# Fitting a nanobody to a PilZ domain-containing protein

This site on a PilZ domain-containing protein poses a mixed chemical problem: positively charged arginines lie beside a tryptophan and small nonpolar residues, so a binder must accommodate both charged and oily surfaces. All structures and binding effects here come from computation rather than measurement.

Target: MIEKRAAQRHRVFKGGTITFESSGISCTVRNMSAGGAAIDLDTPVTLPQSFTLSIARDDFVRNCRTVWRSDKRVGLAFVQ

Starting nanobody: DVQLVESGGGLVNPGGSLRLSCAASGRSISDILMGWFRQAPGKEREFVVAIDTKGKTYDAVSLEGRFTISRDNAKNTVYLQINSLRPEDTAVYYCASTDDGDFDFGDQESGDWYWGQGTLVTVSS

Numbering runs sequentially along each chain. Each step mutates the current lead, the best nanobody so far, in its binding loops (CDRs). Residues belong to the nanobody unless identified as the target's.

## CDR3 and its CDR2 neighbours

Problem 1. What does F103L/D107E do?

Solution. Predicted binding is weaker. F103 brushes target W68 and R73, while D107 forms a salt bridge with target R9. Removing the ring or lengthening the acid may spoil the fit, but the variant cannot be placed reliably.

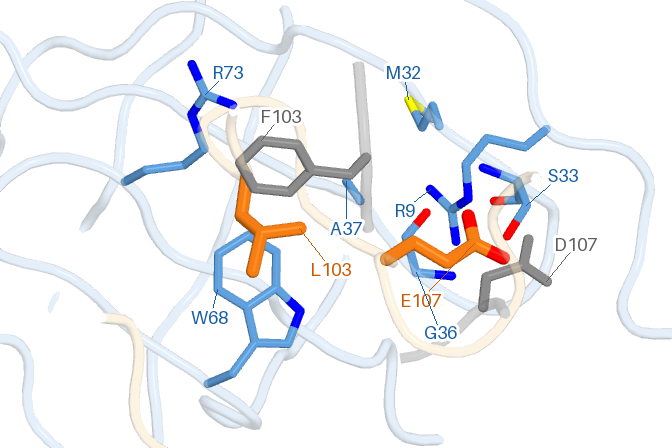
F103L/D107E overlaid on the earlier pose, with old side chains gray, new ones orange, and target residues including R9, W68 and R73 blue. Only one of the repeated predictions is pictured each time, with dashes for its possible hydrogen bonds; only those that persist from model to model count as bonds in the text.

Problem 2. How does F103N/F105Y fare?

Solution. It is predicted to bind more weakly. Both phenylalanines touch target W68, which may suit more polar replacements less well, though the new arrangement is uncertain.

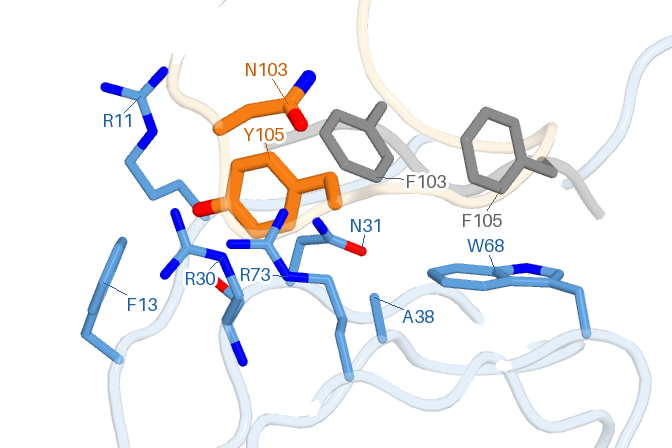
F103N/F105Y overlaid on the earlier pose, near target N31, W68 and R73.

Problem 3. What follows from T57Q/F103D?

Solution. Predicted binding is reduced. Q57 keeps the backbone hydrogen bond to target S70, and D103 gains a salt bridge with target R73. However, the pose shifts and K56 approaches that same arginine, so repulsion may offset the gain.

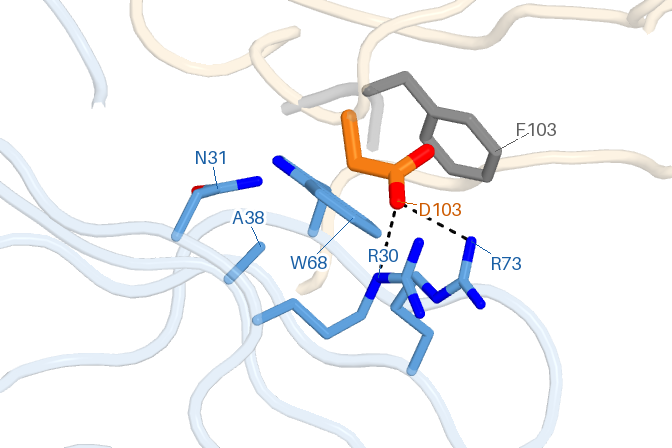
F103D beside target N31, W68 and R73.

Problem 4. What does T53S/G106P/S110D change?

Solution. Predicted binding is about the same, so the lead stays. Position 53 makes no lasting contact, D110 only grazes the target, and P106 rests against target G36 and A37. In the shifted pose, D104 gains salt bridges with target R11 and R30 while F105 leaves target W68, perhaps an even trade.

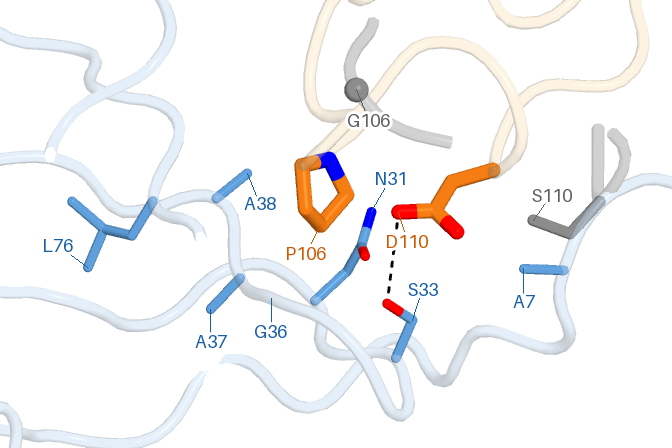
G106P/S110D near target A7, G36 and A37, with the old binder overlaid on the new pose.

Problem 5. How does Y58H/G106S compare?

Solution. Predicted binding is much weaker. Y58 lies against target W68 and S70, which the smaller histidine may cover poorly. No reliable pose emerges, and S106 could share responsibility.

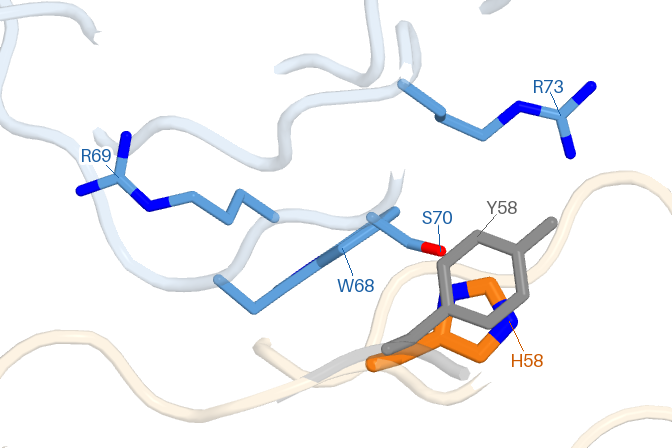
Y58H beside target W68, R69 and S70.

Problem 6. What is the effect of F103Y/D104T?

Solution. The variant is predicted to bind more weakly. D104 hydrogen-bonds to target W68 and pairs with target R9, a salt bridge threonine cannot make. Y103 also adds a hydroxyl, and the uncertain pose leaves the cause open.

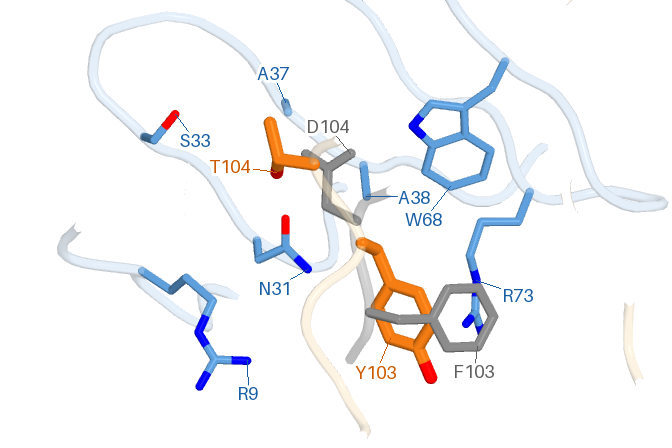
F103Y/D104T among target R9, W68 and R73.

Problem 7. What happens with I29F/D99P/F105Y?

Solution. Predicted binding is essentially unchanged, and the starting design remains the lead. Positions 29 and 99 make no persistent contact. Y105 exchanges packing against target W68 for a backbone hydrogen bond, while the shifted pose pairs D100 with target R9 and D104 with target R30, possibly compensating.

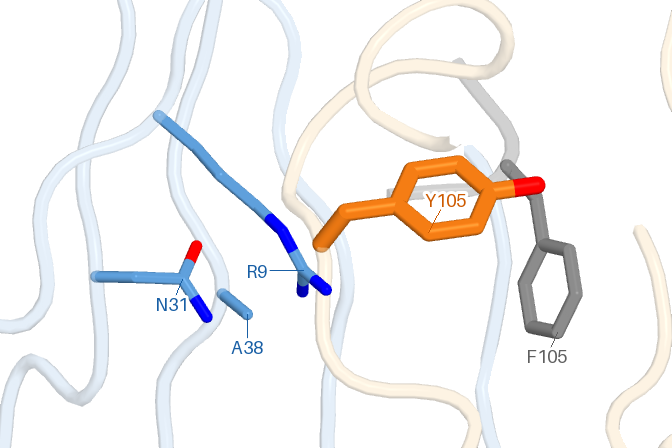
F105Y near target R9, N31 and A38, with the old binder overlaid on the new pose.

## Around target W68 and the nearby arginines

Problem 8. How does D59Q/D104N/G106N fare?

Solution. Predicted binding is stronger, and all three mutations enter the current lead. N104 gives up the salt bridge with target R9 but keeps its hydrogen bond to target W68 and adds packing against target A38. A neutral amide may suit that nonpolar patch. Q59 retains backbone pairing with target R69, and N106 skims target V67 and W68.

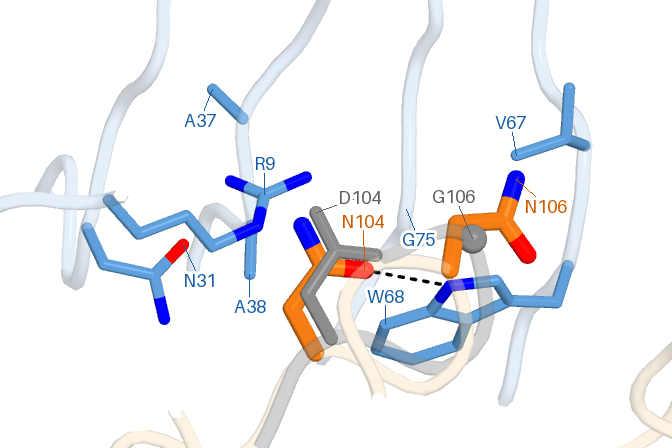
D104N/G106N beside target A38, V67 and W68.

Problem 9. What does G101Q/F105V do?

Solution. Predicted binding falls sharply. Position 101 loses its backbone hydrogen bond to target R73, and K56 loses its salt bridge with target D71. V105 still meets target W68, but probably offers less surface than a ring.

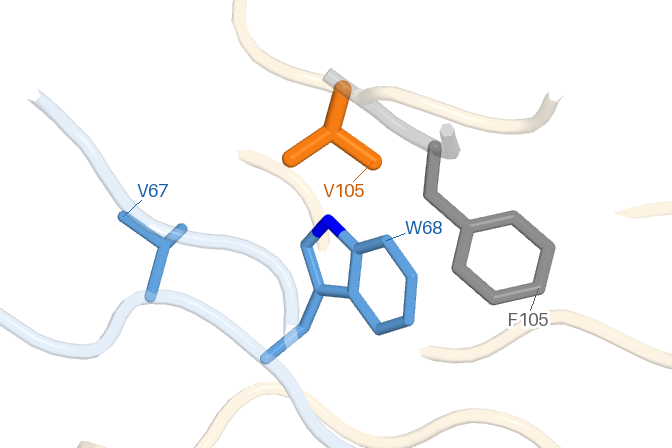
F105V beside target V67 and W68.

Problem 10. What follows from F105W/N106W?

Solution. This variant is predicted to bind far more weakly. W106 packs broadly, reaching target G35, V67 and L76, but the pose shifts and W105 scarcely reaches target W68. Bonds to target N31, D71 and R73 disappear, suggesting that the added bulk displaces the binder.

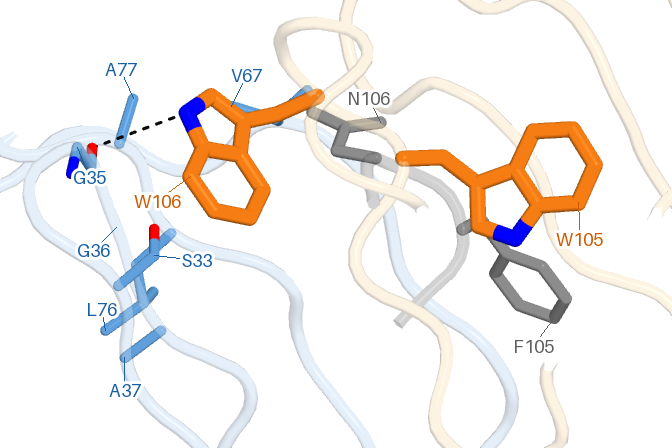
F105W/N106W among target G35, V67 and L76.

Problem 11. How does D102M/F105L compare?

Solution. Predicted binding is greatly reduced. In the current lead, D102 forms salt bridges with target R11 and R30. Methionine cannot, and leucine removes the ring beside target W68. Either loss could matter, and the variant's placement is unresolved.

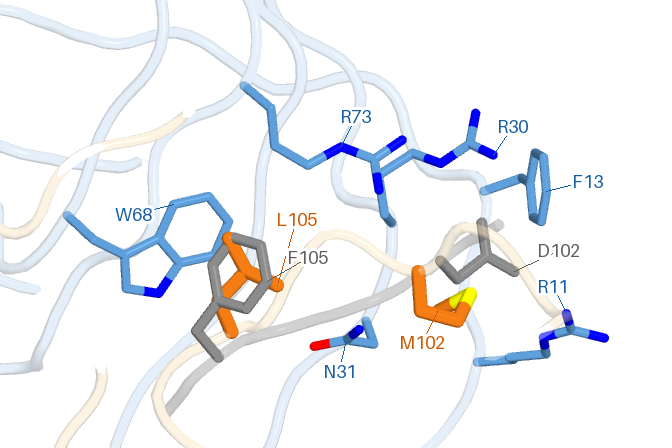
D102M/F105L overlaid on the earlier pose, near target R11, R30 and W68.

Problem 12. What happens with Q59D/N104D?

Solution. Predicted binding is weaker. Both restored aspartates keep their positions' hydrogen bonds, but D104 no longer packs against target W68. Since N106 remains, this step shows that Q59, N104 or both contribute to the lead's predicted advantage.

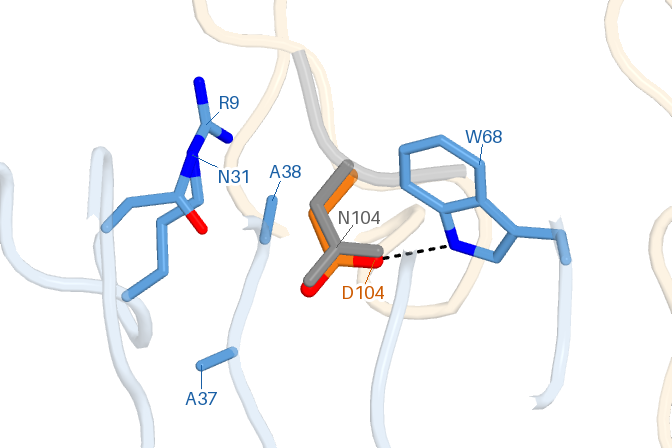
N104D beside target R9, A38 and W68.

Problem 13. What does D100Y/N104V change?

Solution. Much weaker binding is predicted. Y100 loses the salt bridge with target R11, and V104, in a shifted pose, keeps contact with target A38 but leaves target W68. The missing acid and amide are both plausible causes.

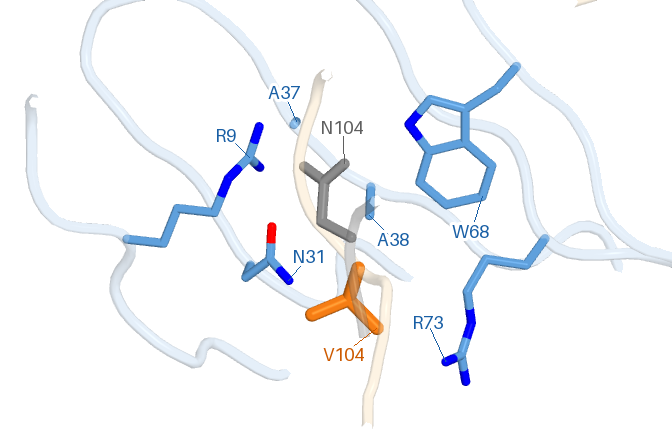
N104V among target R9, A38 and W68.

Problem 14. What is the effect of D102K/F105L?

Solution. Predicted binding is far weaker, with no dependable pose. Lysine would bring positive charge toward target R11 and R30. As in step 11, however, F105L comes along, so charge is not isolated as the cause.

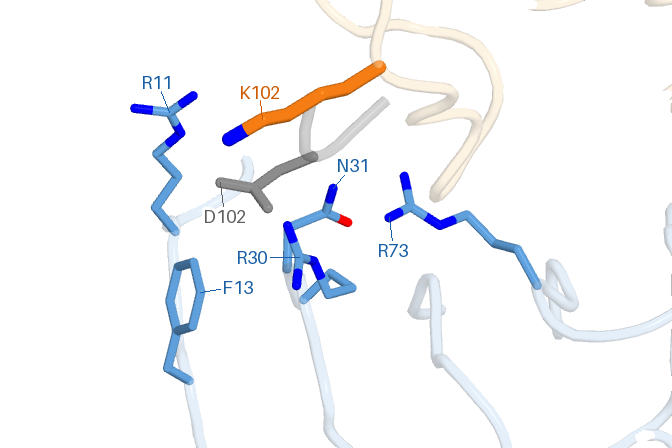
D102K overlaid on the earlier pose, near target R11 and R30.

## Along CDR3 and across to CDR2

Problem 15. How does N106R/S110R fare?

Solution. It is predicted to bind more weakly. R106 meets target G35 and R110 grazes target A6 and Q8, but the pose shifts, and F103 and N104 lose their packing against target W68. Extra positive charge may sit poorly on this arginine-rich surface.

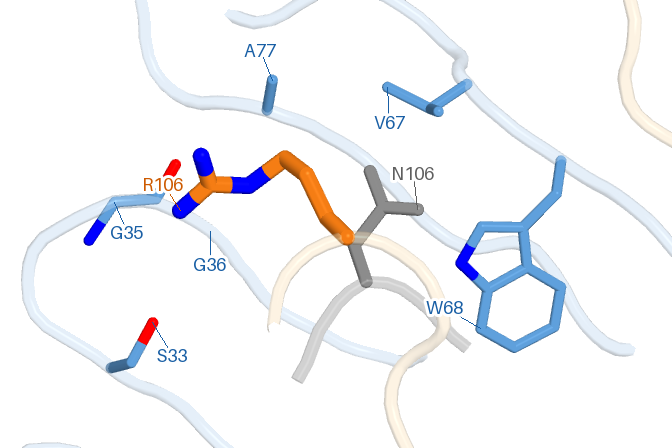
N106R near target G35, V67 and W68.

Problem 16. What does G101E/Q108T do?

Solution. Predicted binding is improved, and both mutations carry forward. E101 keeps the backbone hydrogen bond to target R73 and adds one to target R30. Its charge may also suit these arginines, although no salt bridge appears. Position 108 has no stable contact before or after, but an indirect contribution remains possible.

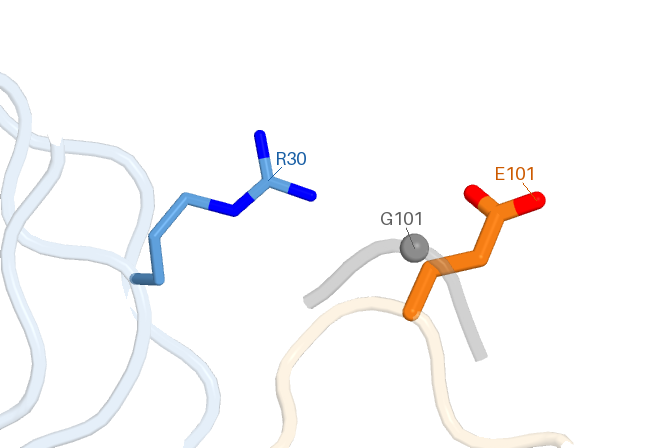
G101E beside target R30.

Problem 17. What follows from F105Y/S110G?

Solution. Predicted binding drops steeply. Y105 still lies against target W68, but G110 loses serine's contact with target R9, and E101 loses both backbone hydrogen bonds. The added hydroxyl or glycine's flexibility may unsettle the loop; step 7 tolerates F105Y in different company.

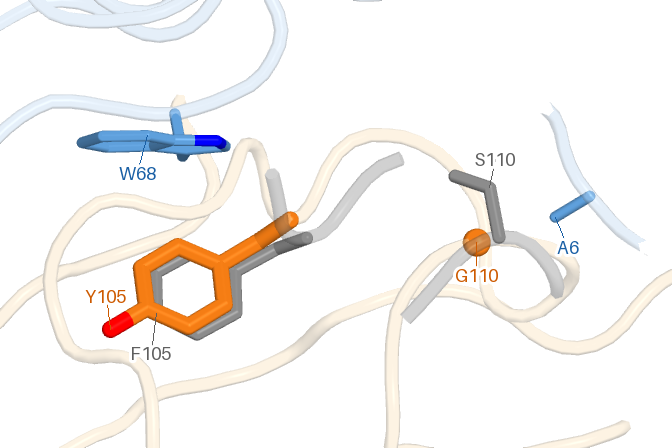
F105Y/S110G near target A6 and W68, with the old binder overlaid on the new pose.

Problem 18. How does K56R/D107Y compare?

Solution. It is predicted to bind more tightly and becomes the current lead. R56 keeps the salt bridge with target D71 and extends its packing across target S70, D71 and K72. Where D107 makes only glancing contact, Y107 covers target A7, R9 and S33, hydrogen-bonding to that serine. D112 also pairs with target R11. Together these gains seem to outweigh N104's lost hydrogen bond to target W68.

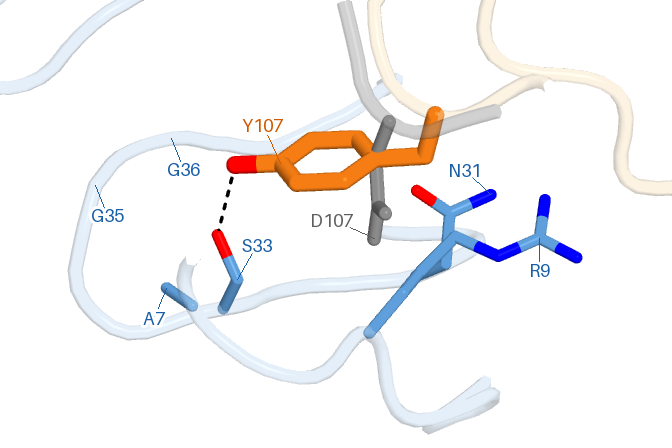
D107Y among target A7, R9 and S33.

Problem 19. What happens with Y58Q/N106L?

Solution. Predicted binding is much weaker. Glutamine removes the ring lying against target W68 and S70, and leucine's side chain cannot reproduce N106's hydrogen bond to target W68. Either may matter, but there is no trustworthy pose to inspect.

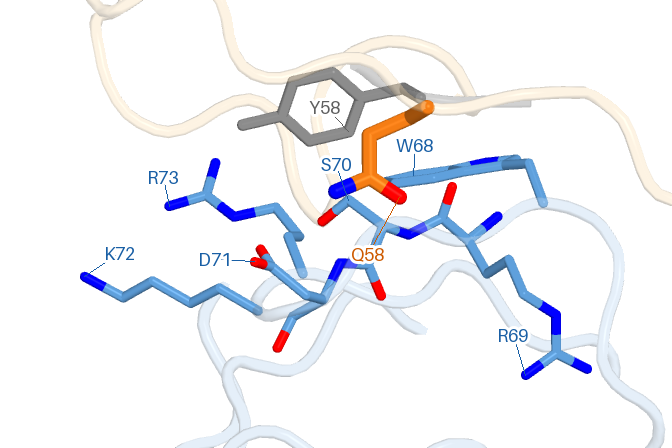
Y58Q overlaid on the earlier pose, near target W68 and S70.

## The whole interface

The best design comes from step 18 and carries K56R/D59Q/G101E/D104N/G106N/D107Y/Q108T. It is predicted to bind far more tightly than the start, with a confidently modelled interface.

Final nanobody: DVQLVESGGGLVNPGGSLRLSCAASGRSISDILMGWFRQAPGKEREFVVAIDTKGRTYQAVSLEGRFTISRDNAKNTVYLQINSLRPEDTAVYYCASTDDEDFNFNYTESGDWYWGQGTLVTVSS

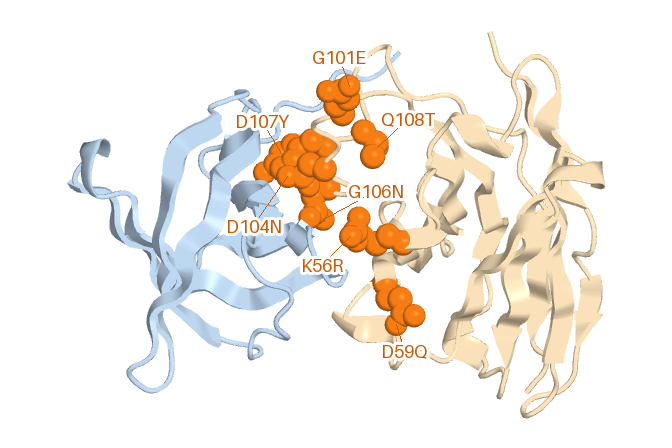
The final complex, with the target pale blue, the binder pale orange and side chains that differ from the start as orange spheres.

The predictions favor surrounding target W68 with aromatic F47, Y58 and F105, nonpolar V61, and neutral amides at 104 and 106. The backbones of Q59 and V61 pair with the target strand carrying that tryptophan. Acids at 100, 102 and 112 meet the target's R9, R11 and R30 cluster, with E101 adding backbone hydrogen bonds. Arginine at 56 and tyrosine at 107 combine packing with polar bonds.

Because the mutations come in groups, these individual preferences are inferences. The predictions generally disfavor removing the rings at 58, 103 or 105, losing the acids at 100 or 102, crowding 105 and 106 with tryptophans, and adding positive charge to CDR3.